The target is a DUF218 domain-containing protein from Rhodovibrio.

Target sequence: MIQTDSGREGVIVLGAAFRDGRGGANPALLRRARHGAALTLARPGRVLVAVGGGPVPEAAAIAAVAQDSGVPTAAILVEGRSRNTLQNAVLAARLLRRNGLCGGLLVTDWPHMPRAWLCFRLAGVRCWPAPVPGTAGKPVFWMREVAGLVVYLGRLGRLRRAARRAKRQAL

Starting nanobody, numbered sequentially along the chain: QVQLQESGGGLVQAGGSLRLSCAASGSIGTKVTWTWYRQAPGKQREWVATMFSDGHTNYASSVEGRFTLSRDNAKNTVYLQMNSLKPEDTAVYYCNLFRKDREYWGQGTQVTVSS

Co-folded model of the target and the binder:
Amino acid sequence: MIQTDSGREGVIVLGAAFRDGRGGANPALLRRARHGAALTLARPGRVLVAVGGGPVPEAAAIAAVAQDSGVPTAAILVEGRSRNTLQNAVLAARLLRRNGLCGGLLVTDWPHMPRAWLCFRLAGVRCWPAPVPGTAGKPVFWMREVAGLVVYLGRLGRLRRAARRAKRQAL
Amino acid sequence: QVQLQESGGGLVQAGGSLRLSCAASGSIGTKVTWTWYRQAPGKQREWVATMFSDGHTNYASSVEGRFTLSRDNAKNTVYLQMNSLKPEDTAVYYCNLFRKDREYWGQGTQVTVSS
Repeated sequence: MIQTDSGREGVIVLGAAFRDGRGGANPALLRRARHGAALTLARPGRVLVAVGGGPVPEAAAIAAVAQDSGVPTAAILVEGRSRNTLQNAVLAARLLRRNGLCGGLLVTDWPHMPRAWLCFRLAGVRCWPAPVPGTAGKPVFWMREVAGLVVYLGRLGRLRRAARRAKRQAL
Repeated sequence: QVQLQESGGGLVQAGGSLRLSCAASGSIGTKVTWTWYRQAPGKQREWVATMFSDGHTNYASSVEGRFTLSRDNAKNTVYLQMNSLKPEDTAVYYCNLFRKDREYWGQGTQVTVSS
């Protein structure tokens, strides 16, 4: 019998595109998955939520790495359809609700965290940043994320409408 | 090294059923994750369902309740039972295996659901 508490946390791990055309997993994806697995195992009752999709099986790869790291598969959820950060947030929010989870930790690299966190908060997910250690990266990664955030903020009304529409569809 | 072969596709009327198979060559062990994807003409490949090494399954909401994963470990084969098929399910279905930080893809099998 799985102990359930209305306050159970998700550990939401965001995918990264594969960079190795030979079928090897992207190192960033592996780092995120391993960090998420460690956070999941650090406290009983946490559930790892693997999110990422498109033509590459990001979420499934995250989940497989988490299992290899010791996370029981009963504590792993997969959402493999998302194609962008807002979709990640909306689909993850739906998956959390369906499984009685109250939000949780958001796992991605440092430069991506501000935009990712904004999208998850817009989708109604109560989450706390848990960036992968050592992933601050080069200034260019931060400049890309700042530019993307400016675009997101400039389109805030469109983003809010998209999030509301996606929430209705998730029901 | 590892090769996947899908089979079981075909033409079926709406409301009908098909069972897809994906067989892996060689010894793949027990720590593998099976995933089915599909790609409709003019669309991007989309995730359908995943089965973990312990048999736990996750499904996309569009197929949940209609599609069921199962496997035969002795034959290194995963099956996708597709019931209550709709024209929207028409696609090439691809098998994916994730093992030891590497992924393997099959060639795909065509499923066509007519009205």

Nothing here was measured: all structures and effects on binding are computed predictions.

## Variant 1: E103D

Binder E103, in CDR3, rests against target F18, G23 and P57. Shortening it to aspartate should make binding much tighter, and the variant becomes the incumbent. D103 keeps F18 and P57 and gains a salt bridge to target R19, probably because the shorter chain places the carboxylate better.

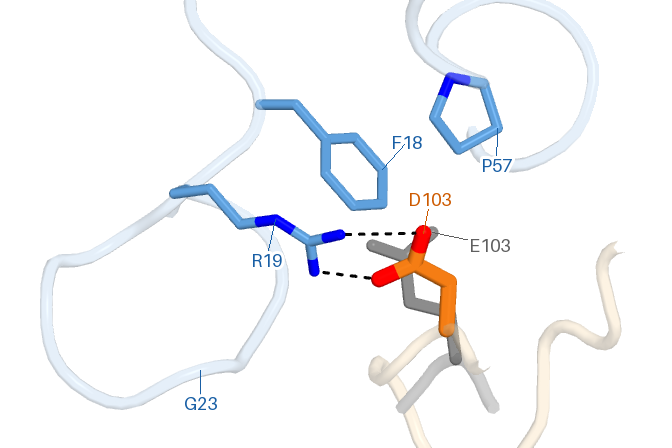
E103D with target F18, R19, G23 and P57; close-ups show old side chains in gray, new ones in orange and target residues in blue. These views use one predicted model apiece and draw its polar contacts as dashes; only those that persist from model to model count as bonds in the text.

## Variant 2: F52Y

Binder F52, in CDR2, lies on target A63, Q67, T73 and I76. If F52Y is introduced, the prediction is severe impairment. No reliable pose emerges, suggesting that this largely nonpolar patch cannot accommodate the added hydroxyl.

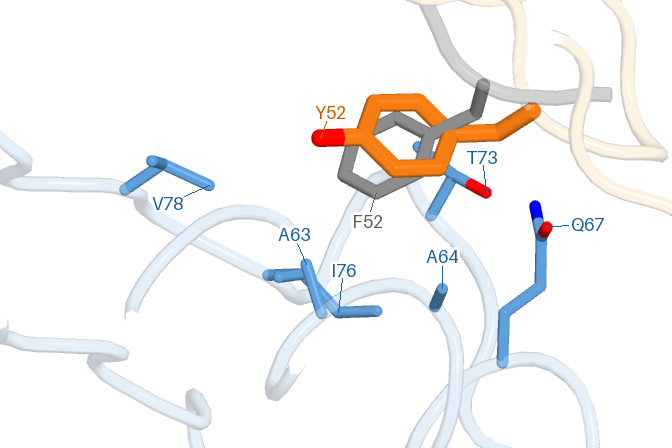
F52Y with target A63, Q67, T73 and I76.

## Variant 3: F52Q, N58W

These edits replace the same ring and binder N58, which hydrogen-bonds to the backbone of target V78. With both, the binder is expected to bind far less tightly. Its placement is uncertain; lost aromatic packing or a disrupted hydrogen bond could be responsible.

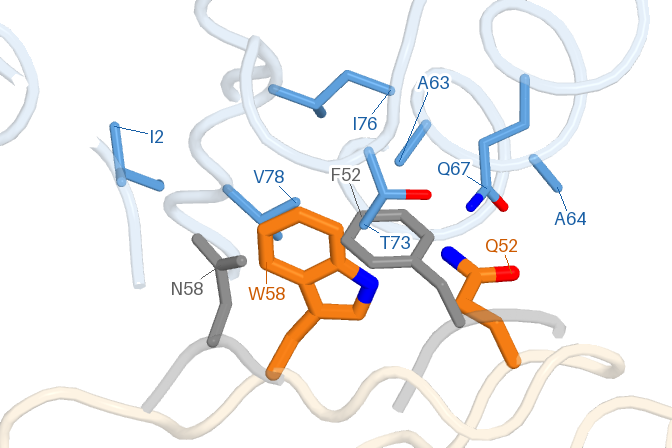
F52Q and N58W with target A63, T73, I76 and V78.

## Variant 4: T33I, F98E, D101S

Binder T33 grazes target A60 and A64, while F98 contacts F18, A25, A61 and A64. Binder D101 touches target A25 and L30 and pairs with R34. The predicted effect is strongly unfavorable, with no dependable pose. Putting a charge on a hydrophobic surface and removing a salt bridge are both plausible costs.

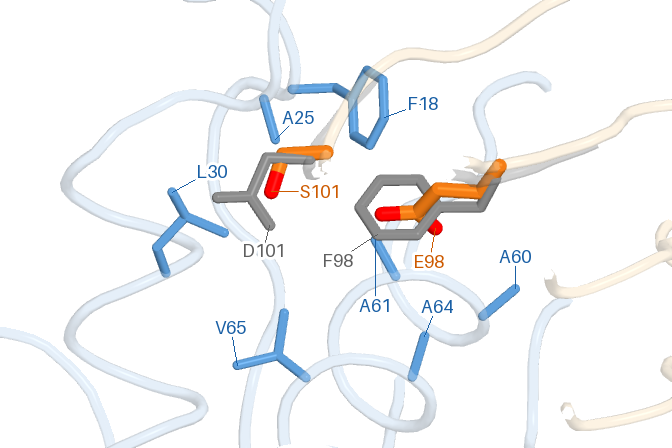
F98E and D101S with target F18, A25, L30, A61 and A64.

## Variant 5: T33N, N58Y, D103W

Binder T33 sits near target A64, N58 bonds to V78, and D103 pairs with R19. Adding these edits should make binding much weaker. The pose shifts: N33 bonds to the target's A64 backbone and W103 reaches L29, L30, A61 and V65, but Y58 makes little contact. Binder W47 leaves target V78 and G80, so the new packing apparently fails to repay what is lost.

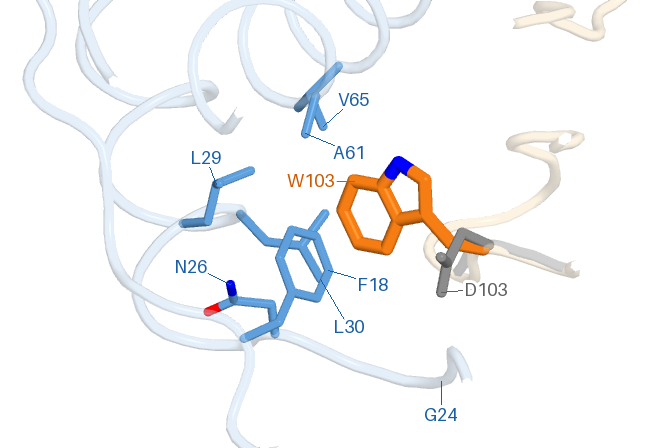
D103W with target F18, L29, L30, A61 and V65.

## Variant 6: F52P, N58H, D101Q

The original binder residues engage the target's A63 patch, V78 backbone and R34, respectively. With these replacements, the computed verdict is a large loss of binding. No trustworthy pose results, and the blame cannot be divided among the three.

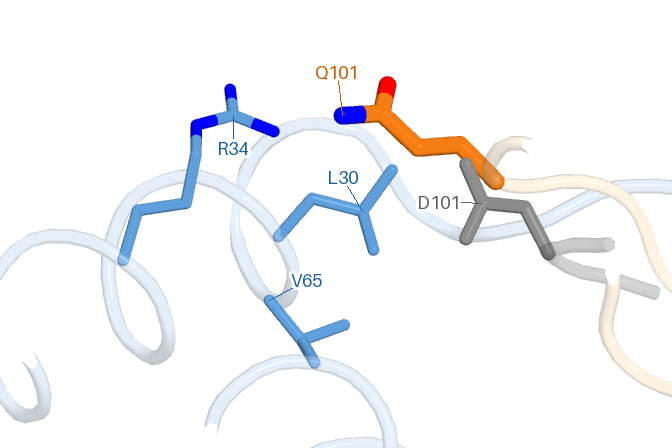
D101Q with target L30, R34 and V65.

## Variant 7: H56V

Binder H56, in CDR2, leans on target T73. With valine there, the binder is expected to bind far less tightly. V56 still touches T73, while binder F98 loses target F18 and D103 loses P57. The local contacts do not explain so large a drop.

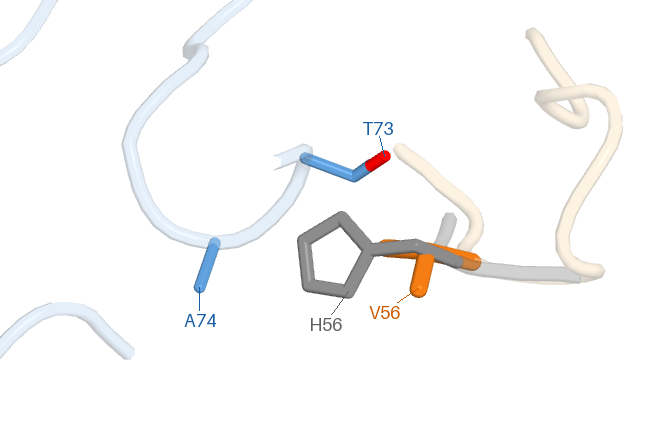
H56V with target T73 and A74.

## Variant 8: F52Y, S53M, D101W

Binder F52 covers the target's A63 patch, S53 hydrogen-bonds to Q67, and D101 pairs with R34. The modelled effect is highly unfavorable, and the pose is unresolved. F52Y alone behaved similarly, so little is learned about the other edits.

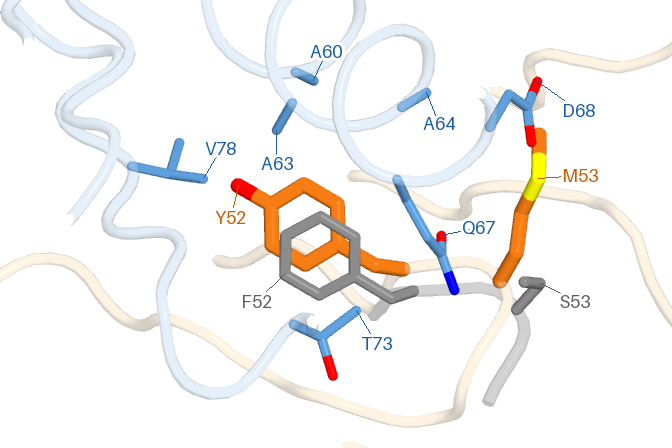
F52Y and S53M with target A63, Q67, D68 and T73.

## Variant 9: S53R, R102P, D103Q

Binder S53 bonds to target Q67, R102 brushes G23 and G24, and D103 pairs with R19. Together these edits should weaken binding greatly. No credible complex forms; proline may distort CDR3, and glutamine cannot keep the salt bridge.

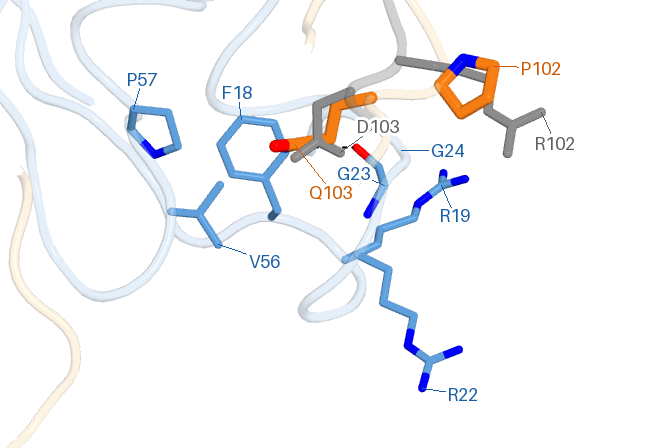
R102P and D103Q with target F18, R19, G23 and G24.

## Variant 10: S53N

This edit changes only the binder serine that bonds to target Q67. If asparagine is introduced, the forecast is major impairment. The binder finds no reliable position, and without one the reason remains unclear.

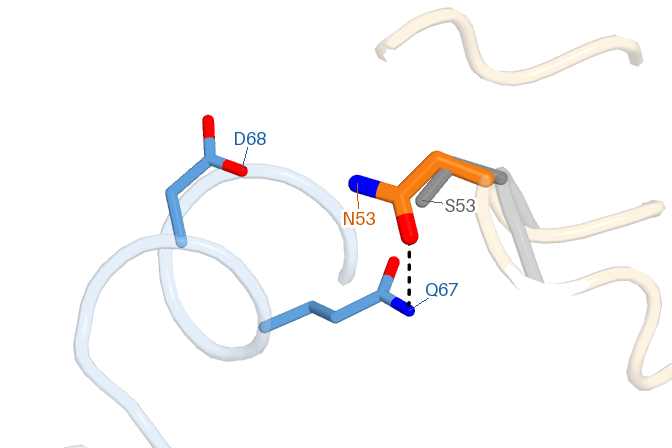
S53N with target Q67 and D68.

## Variant 11: N96W, D103I

Binder N96 and D103 both touch target P57, and D103 also meets F18 and R19. With these edits, binding is expected to be much looser. W96 spreads over target V56, P57, A60 and A61, and I103 touches F18 and V56. Losing the salt bridge and binder N58's hold on target V78 may outweigh this hydrophobic packing.

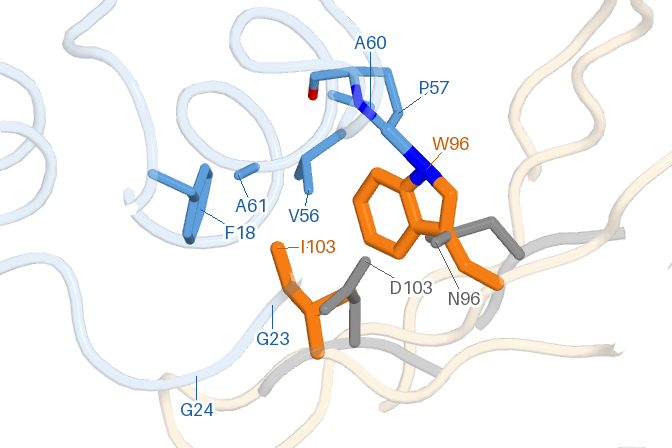
N96W and D103I with target F18, V56, P57, A60 and A61.

## Variant 12: N58Y

Binder N58 bonds to the backbone of the target strand at V78. Tyrosine here is predicted to be very unfavorable. No convincing pose remains, consistent with a rigid ring being unable to replace the amide's hydrogen bond.

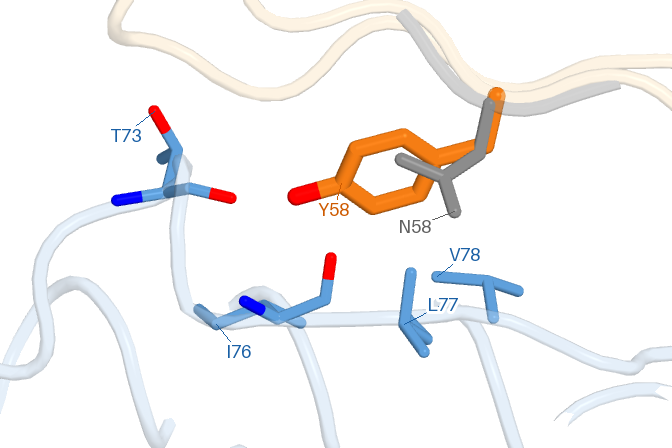
N58Y with target I76, L77 and V78.

## Variant 13: T50L, F52I, N58F

Binder T50 skims target A60 and V78, near the sites held by F52 and N58. Adding these hydrophobic replacements should make binding far weaker. The pose is uncertain, though the result fits the other losses with rings at position 58.

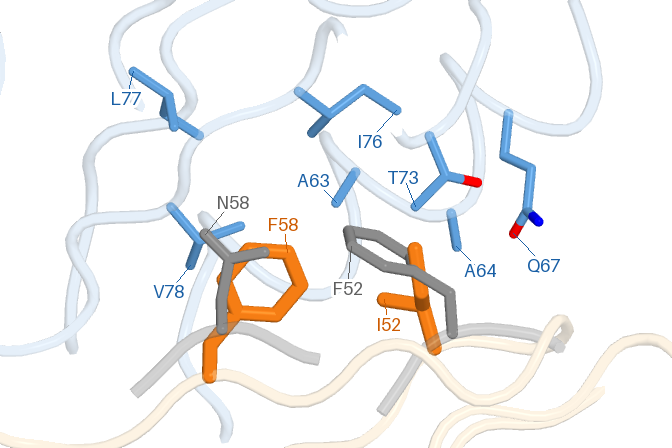
F52I and N58F with target A63, T73, I76 and V78.

## Variant 14: N96S, D103N

Binder N96 touches target P57, and D103 supplies the charge opposite R19. If both edits are made, the prediction is substantial impairment. S96 keeps P57 and N103 touches target F18 and V56, but the salt bridge disappears, as does binder N58's bond to target V78. Either loss could matter.

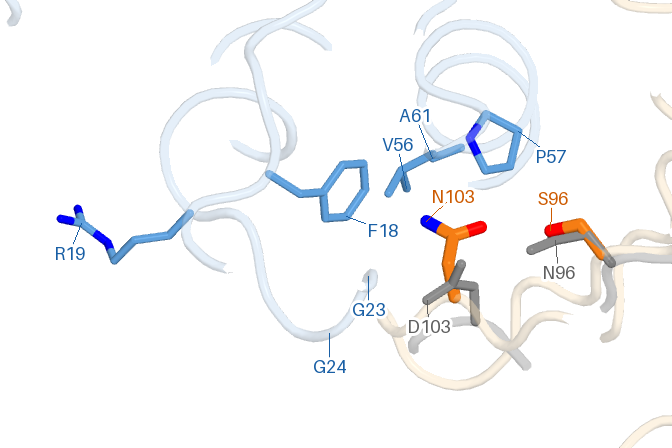
N96S and D103N with target F18, R19, V56 and P57.

## Variant 15: T57K, N58Q, F98W

Binder T57 has no persistent contact, N58 bonds to target V78, and F98 lies on F18, A25, A61 and A64. With these edits, the binder is expected to bind more tightly, and the variant becomes the incumbent. K57 remains unengaged, Q58 bonds to the target backbone at both I76 and V78, and W98 gives up F18 but adds L30 and V65. The longer amide and broader ring may both help, although this variant cannot separate them.

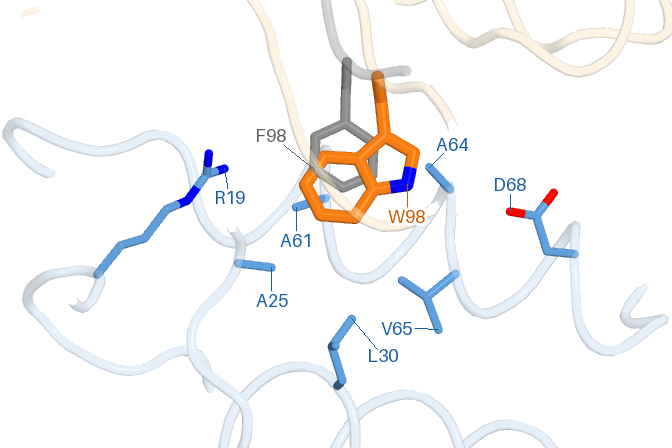
F98W with target A25, L30, A61, A64 and V65.

## Variant 16: S53Y, H56V

Binder S53 bonds to target Q67, and H56 touches T73. The predicted effect is favorable, and the variant is carried forward. Y53 packs against Q67 and V56 keeps T73, while binder D103 loses its salt bridge to target R19. H56V alone fared badly earlier, so its effect seems to depend on Y53 or on the edits from variant 15.

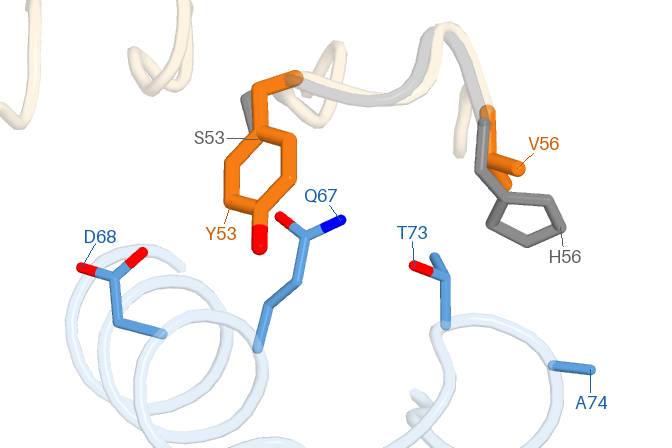
S53Y and H56V with target Q67, D68 and T73.

## Variant 17: D54N, V56L, D101E

Binder D54 hydrogen-bonds to target Q67 and T73, and V56 touches T73. Binder D101 pairs with target R34, close to the like-charged D68. These conservative edits should make binding much weaker. The pose moves, L56 shifts to target V78, and neither N54 nor E101 keeps its predecessor's polar bonds. Exact charge and reach may matter here.

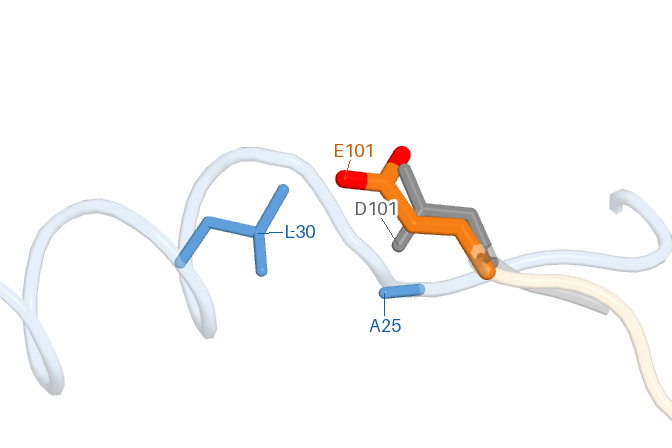
D101E with target A25 and L30.

## Variant 18: Q58N

Binder Q58 bonds to the backbone of target I76 and V78. If asparagine is restored, the computed verdict is a large impairment. N58 only grazes V78, suggesting that in this background the amide needs glutamine's extra methylene to reach the strand.

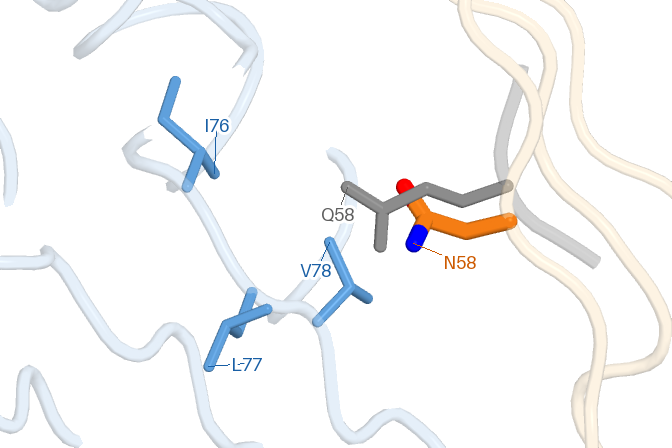
Q58N with target I76, L77 and V78.

## Final design and target preferences

Variant 16 is the best overall. It carries S53Y, H56V, T57K, N58Q, F98W and E103D, has a confidently modelled interface, and is predicted to bind far better than the starting nanobody.

Final sequence: QVQLQESGGGLVQAGGSLRLSCAASGSIGTKVTWTWYRQAPGKQREWVATMFYDGVKQYASSVEGRFTLSRDNAKNTVYLQMNSLKPEDTAVYYCNLWRKDRDYWGQGTQVTVSS

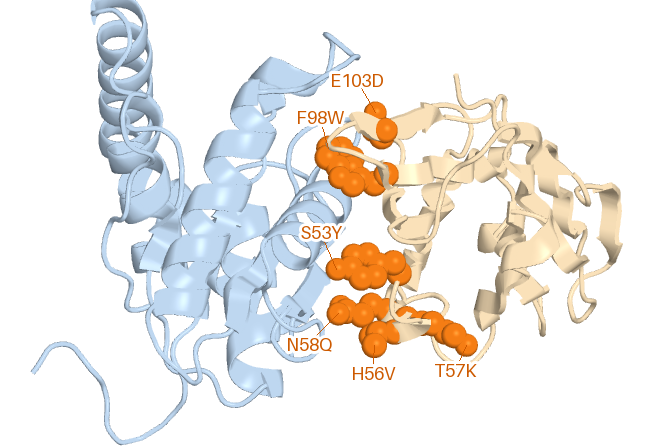
The final complex, with the target pale blue, the binder pale orange and side chains that differ from the start as orange spheres.

The predictions favor aromatic side chains on the target's nonpolar surfaces: binder F52 against A63, Q67 and T73, W98 against L30, A61, A64 and V65, and framework W47 and Y37 against V78 and P57, respectively. The target backbone at I76 and V78 is best served by glutamine at binder position 58.

The best design also keeps binder D54 bonded to target Q67 and T73, and D101 paired with R34. Aspartate is favored at 103, although its bridge to target R19 does not persist. Binder Y53 and V56 are supported only as a pair, and K57 has no evident role.

The predictions argue against tyrosine at binder position 52, asparagine at 53 and rings at 58. Extra hydrophobic contact gives no predicted gain in the variants that lose the bond to the target's V78 backbone.